Student: A proline, its side chain closed into a ring with its own backbone, sits in a loop at the site we are considering. The target is a T9SS type A sorting domain-containing protein from a Flavobacteriales bacterium, possibly just one domain of it, and the binder is a nanobody.

The target sequence is: MQSGVYIYPNPIKENVTIRINNFNGNIQTEVYDLIGHRLQSTNETTFSLQDYAIEIYILKVAYGDKLQEVKVIKQ

The starting nanobody is: QVQLVETGGGLVQPGGSLKLSCAASGSVSGIDLMGWYRQAPGKQRELVATMEGDEPYLSEDSVKGRFTISRDNAKNTVYLQMNSLKPEDTAVYYCNAIIFRGGVERYWGQGTQVTVSS

In silico complex, binder last:
Amino acid sequence: MQSGVYIYPNPIKENVTIRINNFNGNIQTEVYDLIGHRLQSTNETTFSLQDYAIEIYILKVAYGDKLQEVKVIKQ
Amino acid sequence: QVQLVETGGGLVQPGGSLKLSCAASGSVSGIDLMGWYRQAPGKQRELVATMEGDEPYLSEDSVKGRFTISRDNAKNTVYLQMNSLKPEDTAVYYCNAIIFRGGVERYWGQGTQVTVSS
């Protein structure tokens, strides 16, 4: 069972925050649309989706040697 | 592997209605999201509506009460009821299915044309 990446708020209106339990290292996040286009890449734990259309997006979160993809909803 | 087949597109006058269907086949038990996108000439593909289980997620246009998404679990089919159609609804409508199984698997139909014109 792997559950350690928390993304909030969800749904997202502007900013989104990523928190990972039991991890103190750097986090790299890529944001994709459902078509598969990469829309942004950031090493910040809080970043903006302000200009994004109302839709479902995929956050691909890399931390340590792990990678997790999480669905988020922009409103 | 999931295959998606759209039906129900066509030519309709402004104010008319269409009902689109998307039937899924193959490894359908793992589908997490199933719904509809559209792409008008010269524009990016955009979400119209999708379902997670029985929970619908709709675009802003659908919130105005013109479009309704629904599903028939026995047929692995999602439907898009489009009422009060406008010329700006003219687009190719694509069925989409998403599986979250260790990663993201994305499946697309070939699309069905909807044309709203006199």
């Amino acid at each position: 069972m792997q559950s350690g990446v928390y993304i909030y708020p969800n749904p997202i209106k502007e900013n989104v925050t990523i928190r990972i339990n039991n991890f103190n290292g750097n986090i790299q996040t890529e944001v994709y649309d459902l078509i598969g286009h990469r829309l942004q890449s950031t090493n910040e734990t809080t970043f903006s989706l302000q200009d994004y259309a109302i839709e479902i997006y995929i956050l691909k979160v890399a931390y340590g040697d792990k990678l997790q993809e999480v669905k988020v909803i922009k409103q | 592997q999931v295959q998606l087949v759209e039906t129900g597109g066509g030519l309709v006058q402004p104010g008319g209605s269409l009902k689109l269907s998307c039937a899924a086949s193959g490894s359908v038990s793992g589908i997490d999201l199933m719904g509809w996108y559209r792409q008008a000439p010269g524009k990016q593909r955009e979400l119209v509506a999708t379902m997670e289980g029985d929970e619908p997620y709709l675009s802003e246009d659908s919130v105005k009460g013109r479009f309704t998404i629904s599903r028939d679990n026995a047929k692995n089919t999602v439907y898009l009821q489009m009422n009060s159609l406008k010329p700006e609804d003219t687009a190719v409508y694509y069925c989409n299915a998403i599986i979250f199984r260790g990663g993201v698997e994305r499946y697309w139909g070939q699309g069905t044309q909807v044309t709203v014109s006199s």

Tutor: All the structures and outcomes here come from computational prediction, not measurement. We number the nanobody sequentially, without an antibody numbering scheme. Each mutant is built on the best design so far, the incumbent, and compared with it.

Student: Then tell me what p.Arg106Tyr, in the binder's CDR3, does to affinity for the target.

Tutor: It is predicted to lower it. A flexible, positively charged side chain becomes a neutral aromatic ring. Neither the starting design nor this mutant settles reliably on the target, so there are no trustworthy contacts to explain the drop. The start remains the incumbent.

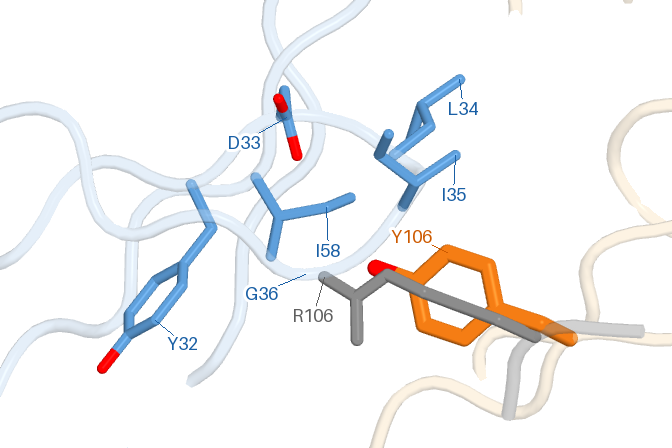
The binder's p.Arg106Tyr near target residues including Asp33, Leu34 and Ile58, with the old side chain gray, the new one orange and the target's residues blue. Dashes in these pictures mark polar contacts in a single prediction; the text counts only contacts that most of the models share.

Student: In what direction, if any, would p.Gly103Lys, also in CDR3, move binding?

Tutor: In no direction; predicted binding stays about where it is. Lysine adds length and charge where glycine has no side chain, but the binder's placement is uncertain with either. The mutation is not kept.

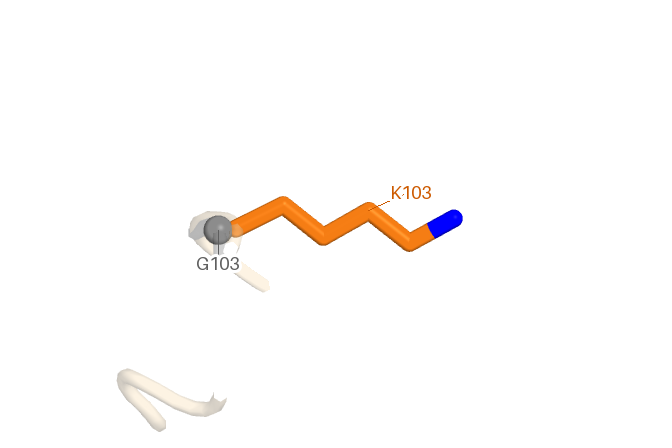
The binder's p.Gly103Lys, with the old binder laid onto the new pose and no target residue close enough to draw.

Student: Evaluate how p.Leu33Asn, in CDR1, affects this binder compared with the incumbent.

Tutor: It probably matches the incumbent. With leucine there is no dependable pose to read, whereas the asparagine is modelled lying against the target's Lys71 and hydrogen bonding to it. An amide is a reasonable partner for lysine, yet a plausible hydrogen bond need not bring an overall gain. Leucine stays.

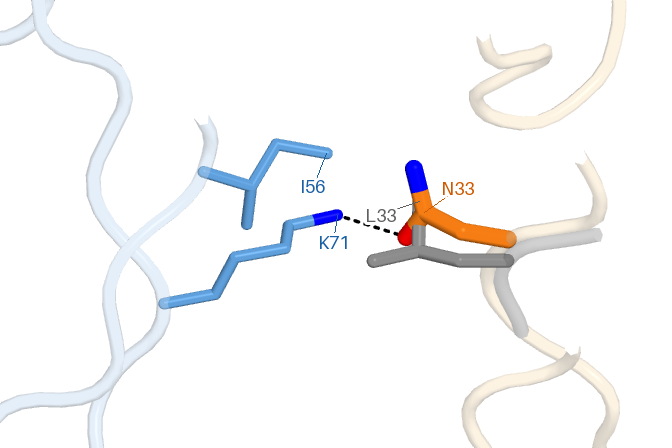
The binder's p.Leu33Asn beside the target's Ile56 and Lys71.

Student: Is p.Ile98Pro, in CDR3, likely to strengthen binding?

Tutor: No, it is predicted to be roughly neutral. Proline restricts the backbone and removes a hydrogen bond donor, but both versions dock too uncertainly to show whether that matters at the interface. We keep isoleucine.

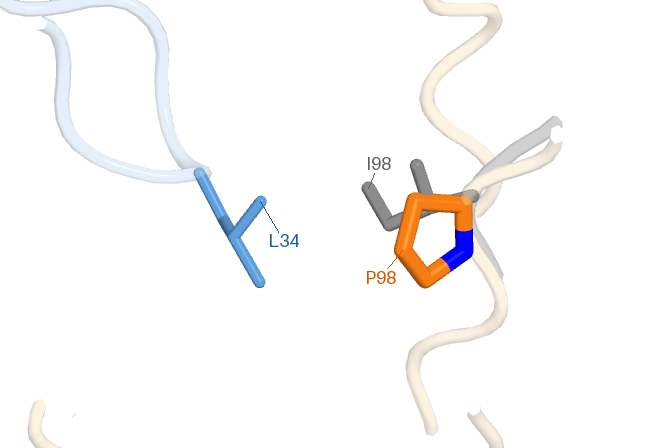
The binder's p.Ile98Pro near the target's Leu34.

Student: How does p.Val104Ile, further along that loop, alter the way the binder recognises the target?

Tutor: Predicted recognition worsens. The side chain grows by just one carbon and remains hydrophobic. With no credible arrangement for either complex, the cause is unclear, and valine stays.

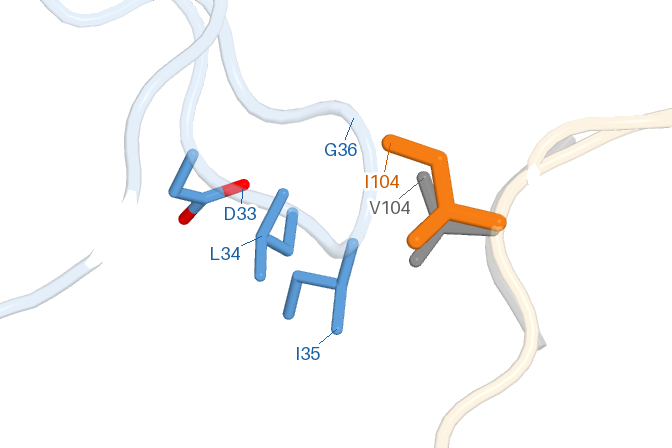
The binder's p.Val104Ile near the target's Asp33, Leu34, Ile35 and Gly36, with the old binder laid onto the new pose.

Student: Does the p.Glu52Gln mutant, altered in CDR2, bind the target more tightly than the incumbent does?

Tutor: No, less tightly, according to the prediction. Glutamine keeps about the same shape but loses the negative charge. That charge may be useful, though the poses are too doubtful to assign it a partner. Glutamate is retained.

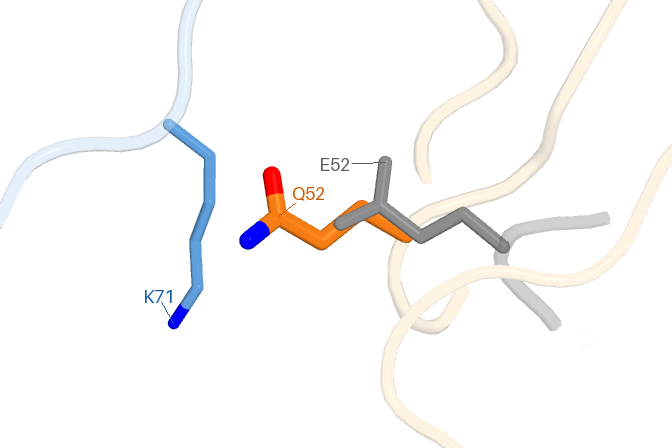
The binder's p.Glu52Gln near the target's Lys71.

Student: Tell me what p.Tyr57Glu, also in CDR2, does to affinity.

Tutor: It leaves predicted affinity essentially unchanged. Trading an aromatic ring for an acid is a big chemical step, but neither version finds a definite seat on the target, so the tie says little about this position. The starting design is still the incumbent.

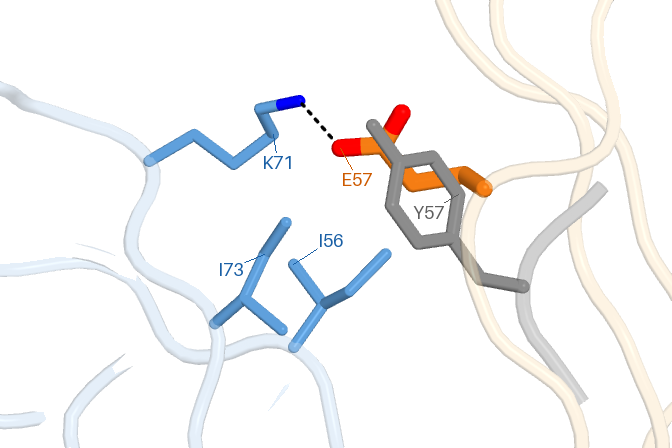
The binder's p.Tyr57Glu near the target's Ile56, Lys71 and Ile73.

Student: In what direction, if any, would p.Ser59Leu, in the same loop, move binding?

Tutor: Upward, the prediction says. With serine the binder has no settled position; with leucine it does, and the new side chain nestles against the target's Pro11, Ile54, Ile73 and Gln75. The proline and the isoleucines form a hydrophobic patch spanning loop and strand. Leucine can plausibly shield that patch from water in a way small, polar serine cannot. This mutant becomes the incumbent.

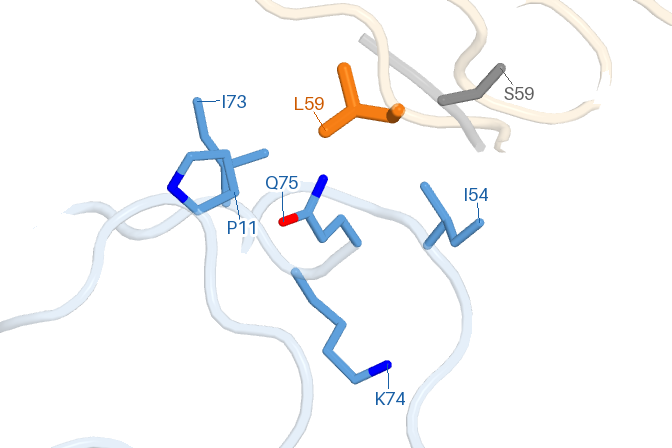
The binder's p.Ser59Leu among the target's Pro11, Ile54, Ile73 and Gln75, with the old binder laid onto the new pose.

Student: Evaluate p.Leu59Phe against that new incumbent.

Tutor: It probably underperforms. Leucine's fit against the target's Pro11, Ile54, Ile73 and Gln75 gives way to an uncertain placement of the whole binder. Phenylalanine is hydrophobic too, so I infer that its larger, flat ring is the wrong shape for this spot. Leucine stays.

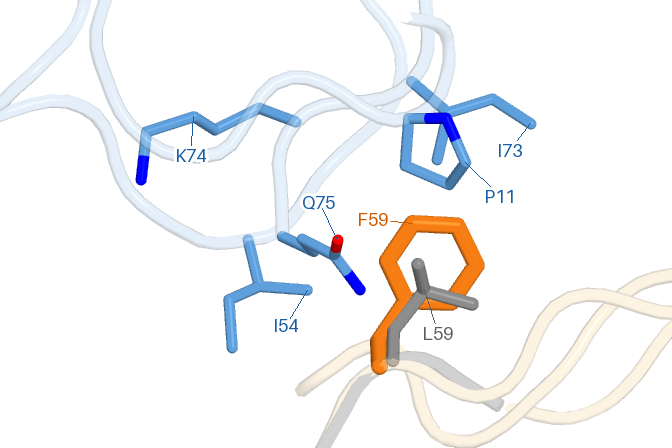
The binder's p.Leu59Phe near the target's Pro11, Ile54, Ile73 and Gln75, with the mutant laid onto the earlier design's pose.

Student: Is p.Tyr57Met likely to strengthen binding?

Tutor: No, it probably weakens it. In the incumbent, the binder's Tyr57 rests on the target's Pro11 and Ile73, sharing that patch with Leu59. With methionine, the pose is no longer dependable. Aromatic rings often sit well against proline, and a flexible chain may be a poor substitute. The earlier tie with glutamate comes from a binder without Leu59, which may have had no stable contact to lose. Tyrosine is kept.

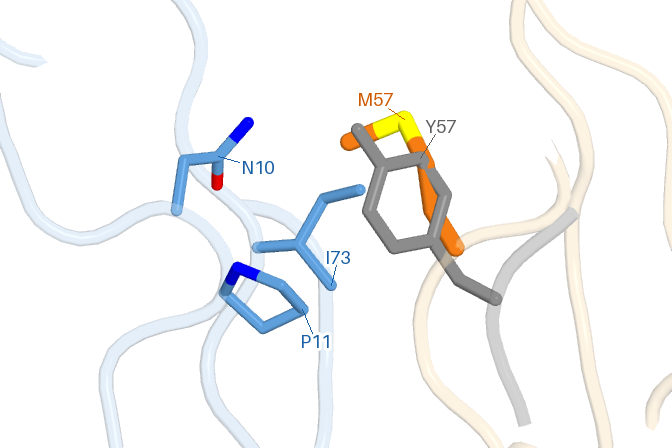
The binder's p.Tyr57Met near the target's Asn10, Pro11 and Ile73, with the mutant laid onto the earlier design's pose.

Student: How does p.Arg106Gln, back in CDR3, alter recognition of the target?

Tutor: Predicted recognition improves, and this mutant takes over as incumbent. Arginine lies against the target's Leu34 and forms a salt bridge with its Glu55. Glutamine keeps the Leu34 contact and gives up the bridge, so the contacts alone do not explain the gain. Perhaps a smaller, neutral side chain sits more easily beside a hydrophobic residue. Removing charge cannot be the whole story, since bulky, neutral tyrosine fares worse than arginine in the starting design.

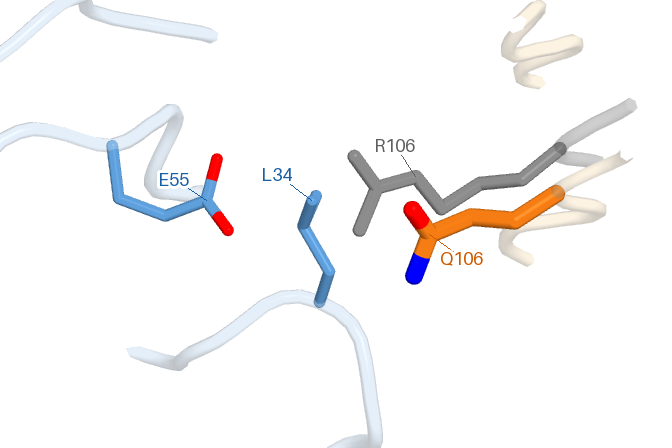
The binder's p.Arg106Gln beside the target's Leu34 and Glu55.

Student: Does the p.Leu59Ile mutant bind more tightly than the incumbent does?

Tutor: No, it is predicted to bind far less tightly. Leucine contacts the target's Pro11, Ile54 and Ile73, while the isoleucine mutant has no reliable pose. The two are isomers, but isoleucine branches right beside the backbone and leucine one carbon further out. That suggests the patch needs the bulk at the tip, or that the loop tolerates early branching poorly. We keep leucine.

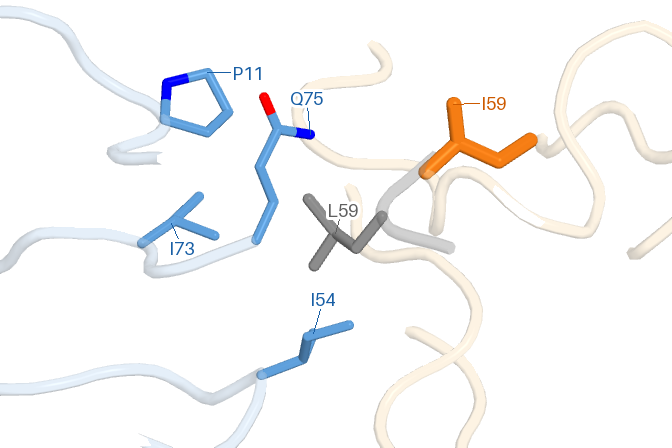
The binder's p.Leu59Ile near the target's Pro11, Ile54, Ile73 and Gln75, with the mutant laid onto the earlier design's pose.

Student: Tell me what the same swap next door, p.Leu58Ile, does to affinity.

Tutor: It raises predicted affinity, giving us a new incumbent. Either side chain only grazes the target's Gln75, so direct contact does not account for this. Isoleucine might help hold CDR2 in a shape that presents Tyr57 and Leu59 well, but that is conjecture.

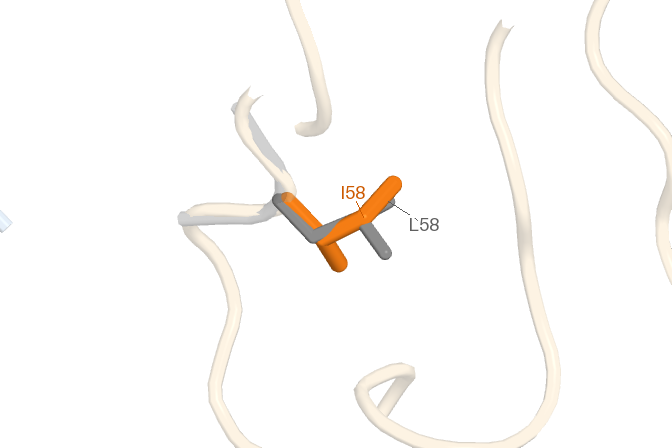
The binder's p.Leu58Ile, with no target residue close enough to draw.

Student: In what direction, if any, would p.Ile98Val, in CDR3, move binding?

Tutor: Downward, as modelled. Isoleucine brushes the target's Leu34 and Ile56, while the shorter valine reaches only Ile56. Losing that light hydrophobic touch may be the cost. Proline's earlier tie arises in a design with no settled pose, so it does not really test this idea. Isoleucine stays.

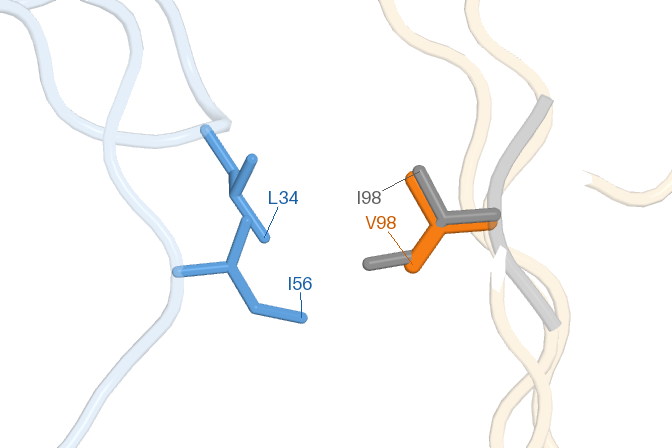
The binder's p.Ile98Val near the target's Leu34 and Ile56.

Student: Evaluate how p.Leu59Thr affects the binder compared with the incumbent.

Tutor: It probably underperforms by a wide margin. Leucine reaches the target's Pro11, Ile54, Ile73 and Gln75, and threonine holds on to Ile73 alone. It is short, partly polar and, like isoleucine, branched beside the backbone. Together with serine and phenylalanine, these results suggest that this spot asks for both hydrophobicity and a particular shape. The incumbent stands.

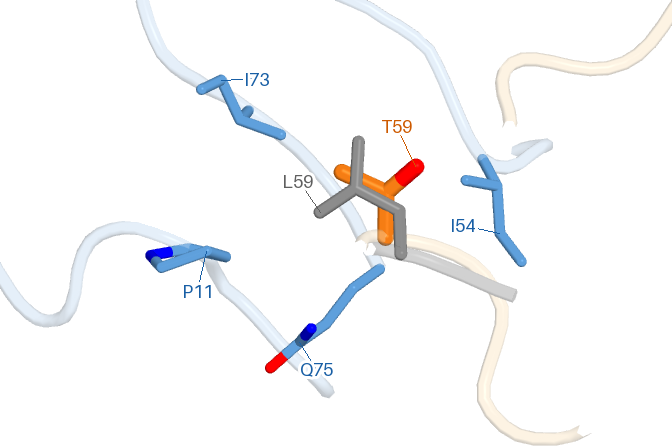
The binder's p.Leu59Thr near the target's Pro11, Ile54, Ile73 and Gln75.

Student: Is p.Leu33Phe, in CDR1, likely to strengthen binding?

Tutor: Yes, likely, going by the prediction, and the mutation is kept. Leucine lies against the target's Ile56 and Lys71; phenylalanine keeps both and extends to Ile73. Elsewhere, the binder's Leu47 loses contact with the target's Ile56, but the balance is favorable. The broad ring presumably covers more of the strand surface, including the hydrocarbon stem of Lys71. Asparagine, in the starting design, reaches Lys71 but neither isoleucine, which may be why it merely ties.

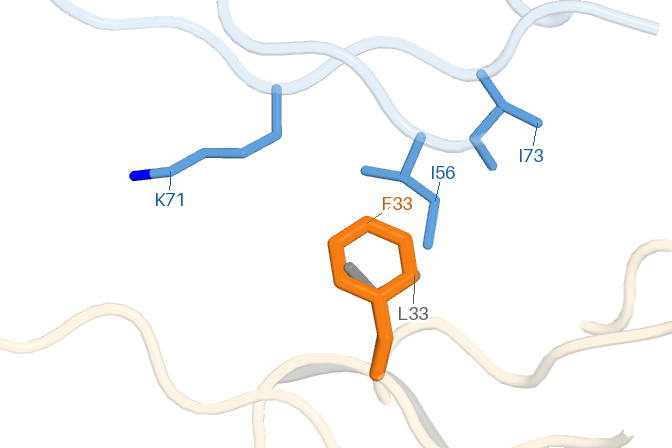
The binder's p.Leu33Phe against the target's Ile56, Lys71 and Ile73.

Student: Which design comes out best overall?

Tutor: The one carrying p.Leu33Phe, p.Leu58Ile, p.Ser59Leu and p.Arg106Gln. Its predicted binding is far better than the start's, and its interface is modelled with confidence.

Its sequence is: QVQLVETGGGLVQPGGSLKLSCAASGSVSGIDFMGWYRQAPGKQRELVATMEGDEPYILEDSVKGRFTISRDNAKNTVYLQMNSLKPEDTAVYYCNAIIFRGGVEQYWGQGTQVTVSS

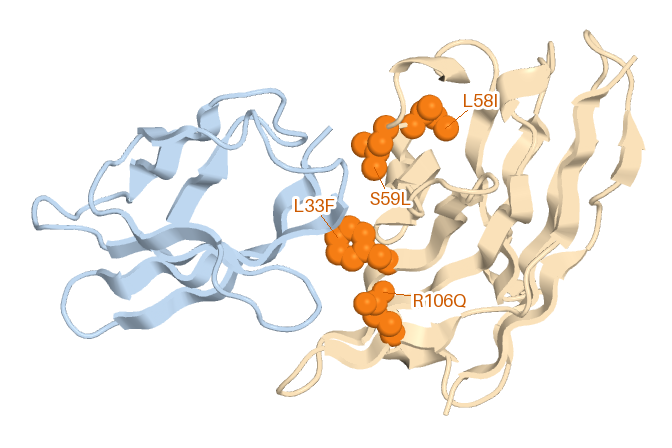
The whole final complex, with the target pale blue, the binder pale orange and the side chains that differ from the start as orange spheres.

Student: So what does this target want from a binder?

Tutor: The predictions favor well-shaped hydrophobic cover. The target's Pro11, Ile54 and Ile73 are best served by leucine at binder position 59, with an aromatic Tyr57 alongside and isoleucine between them at 58. The target's Ile56, Lys71 and Ile73 suit a phenylalanine at 33.

On the CDR3 side, the binder's Phe100, Val104 and Gln106 gather around the target's Leu34, and Phe100 also meets Ile58 and Lys71 of the target. Isoleucine is preferred to valine at 98, and neutral glutamine to arginine at 106, even at the cost of a salt bridge.

In the framework, the binder's Tyr37 hydrogen bonds to the target's Glu55, and Leu47 lies against Ile54 and Glu55. Those positions and Phe100 are untested by mutation, as is the binder's Lys64, whose closeness to the target's Lys13 may be repulsive.

The predictions argue against methionine at 57 and, more tentatively because the poses are uncertain, against glutamine at 52, isoleucine at 104 and tyrosine at 106. Above all, they disfavor anything small and polar, aromatic or branched beside the backbone at position 59.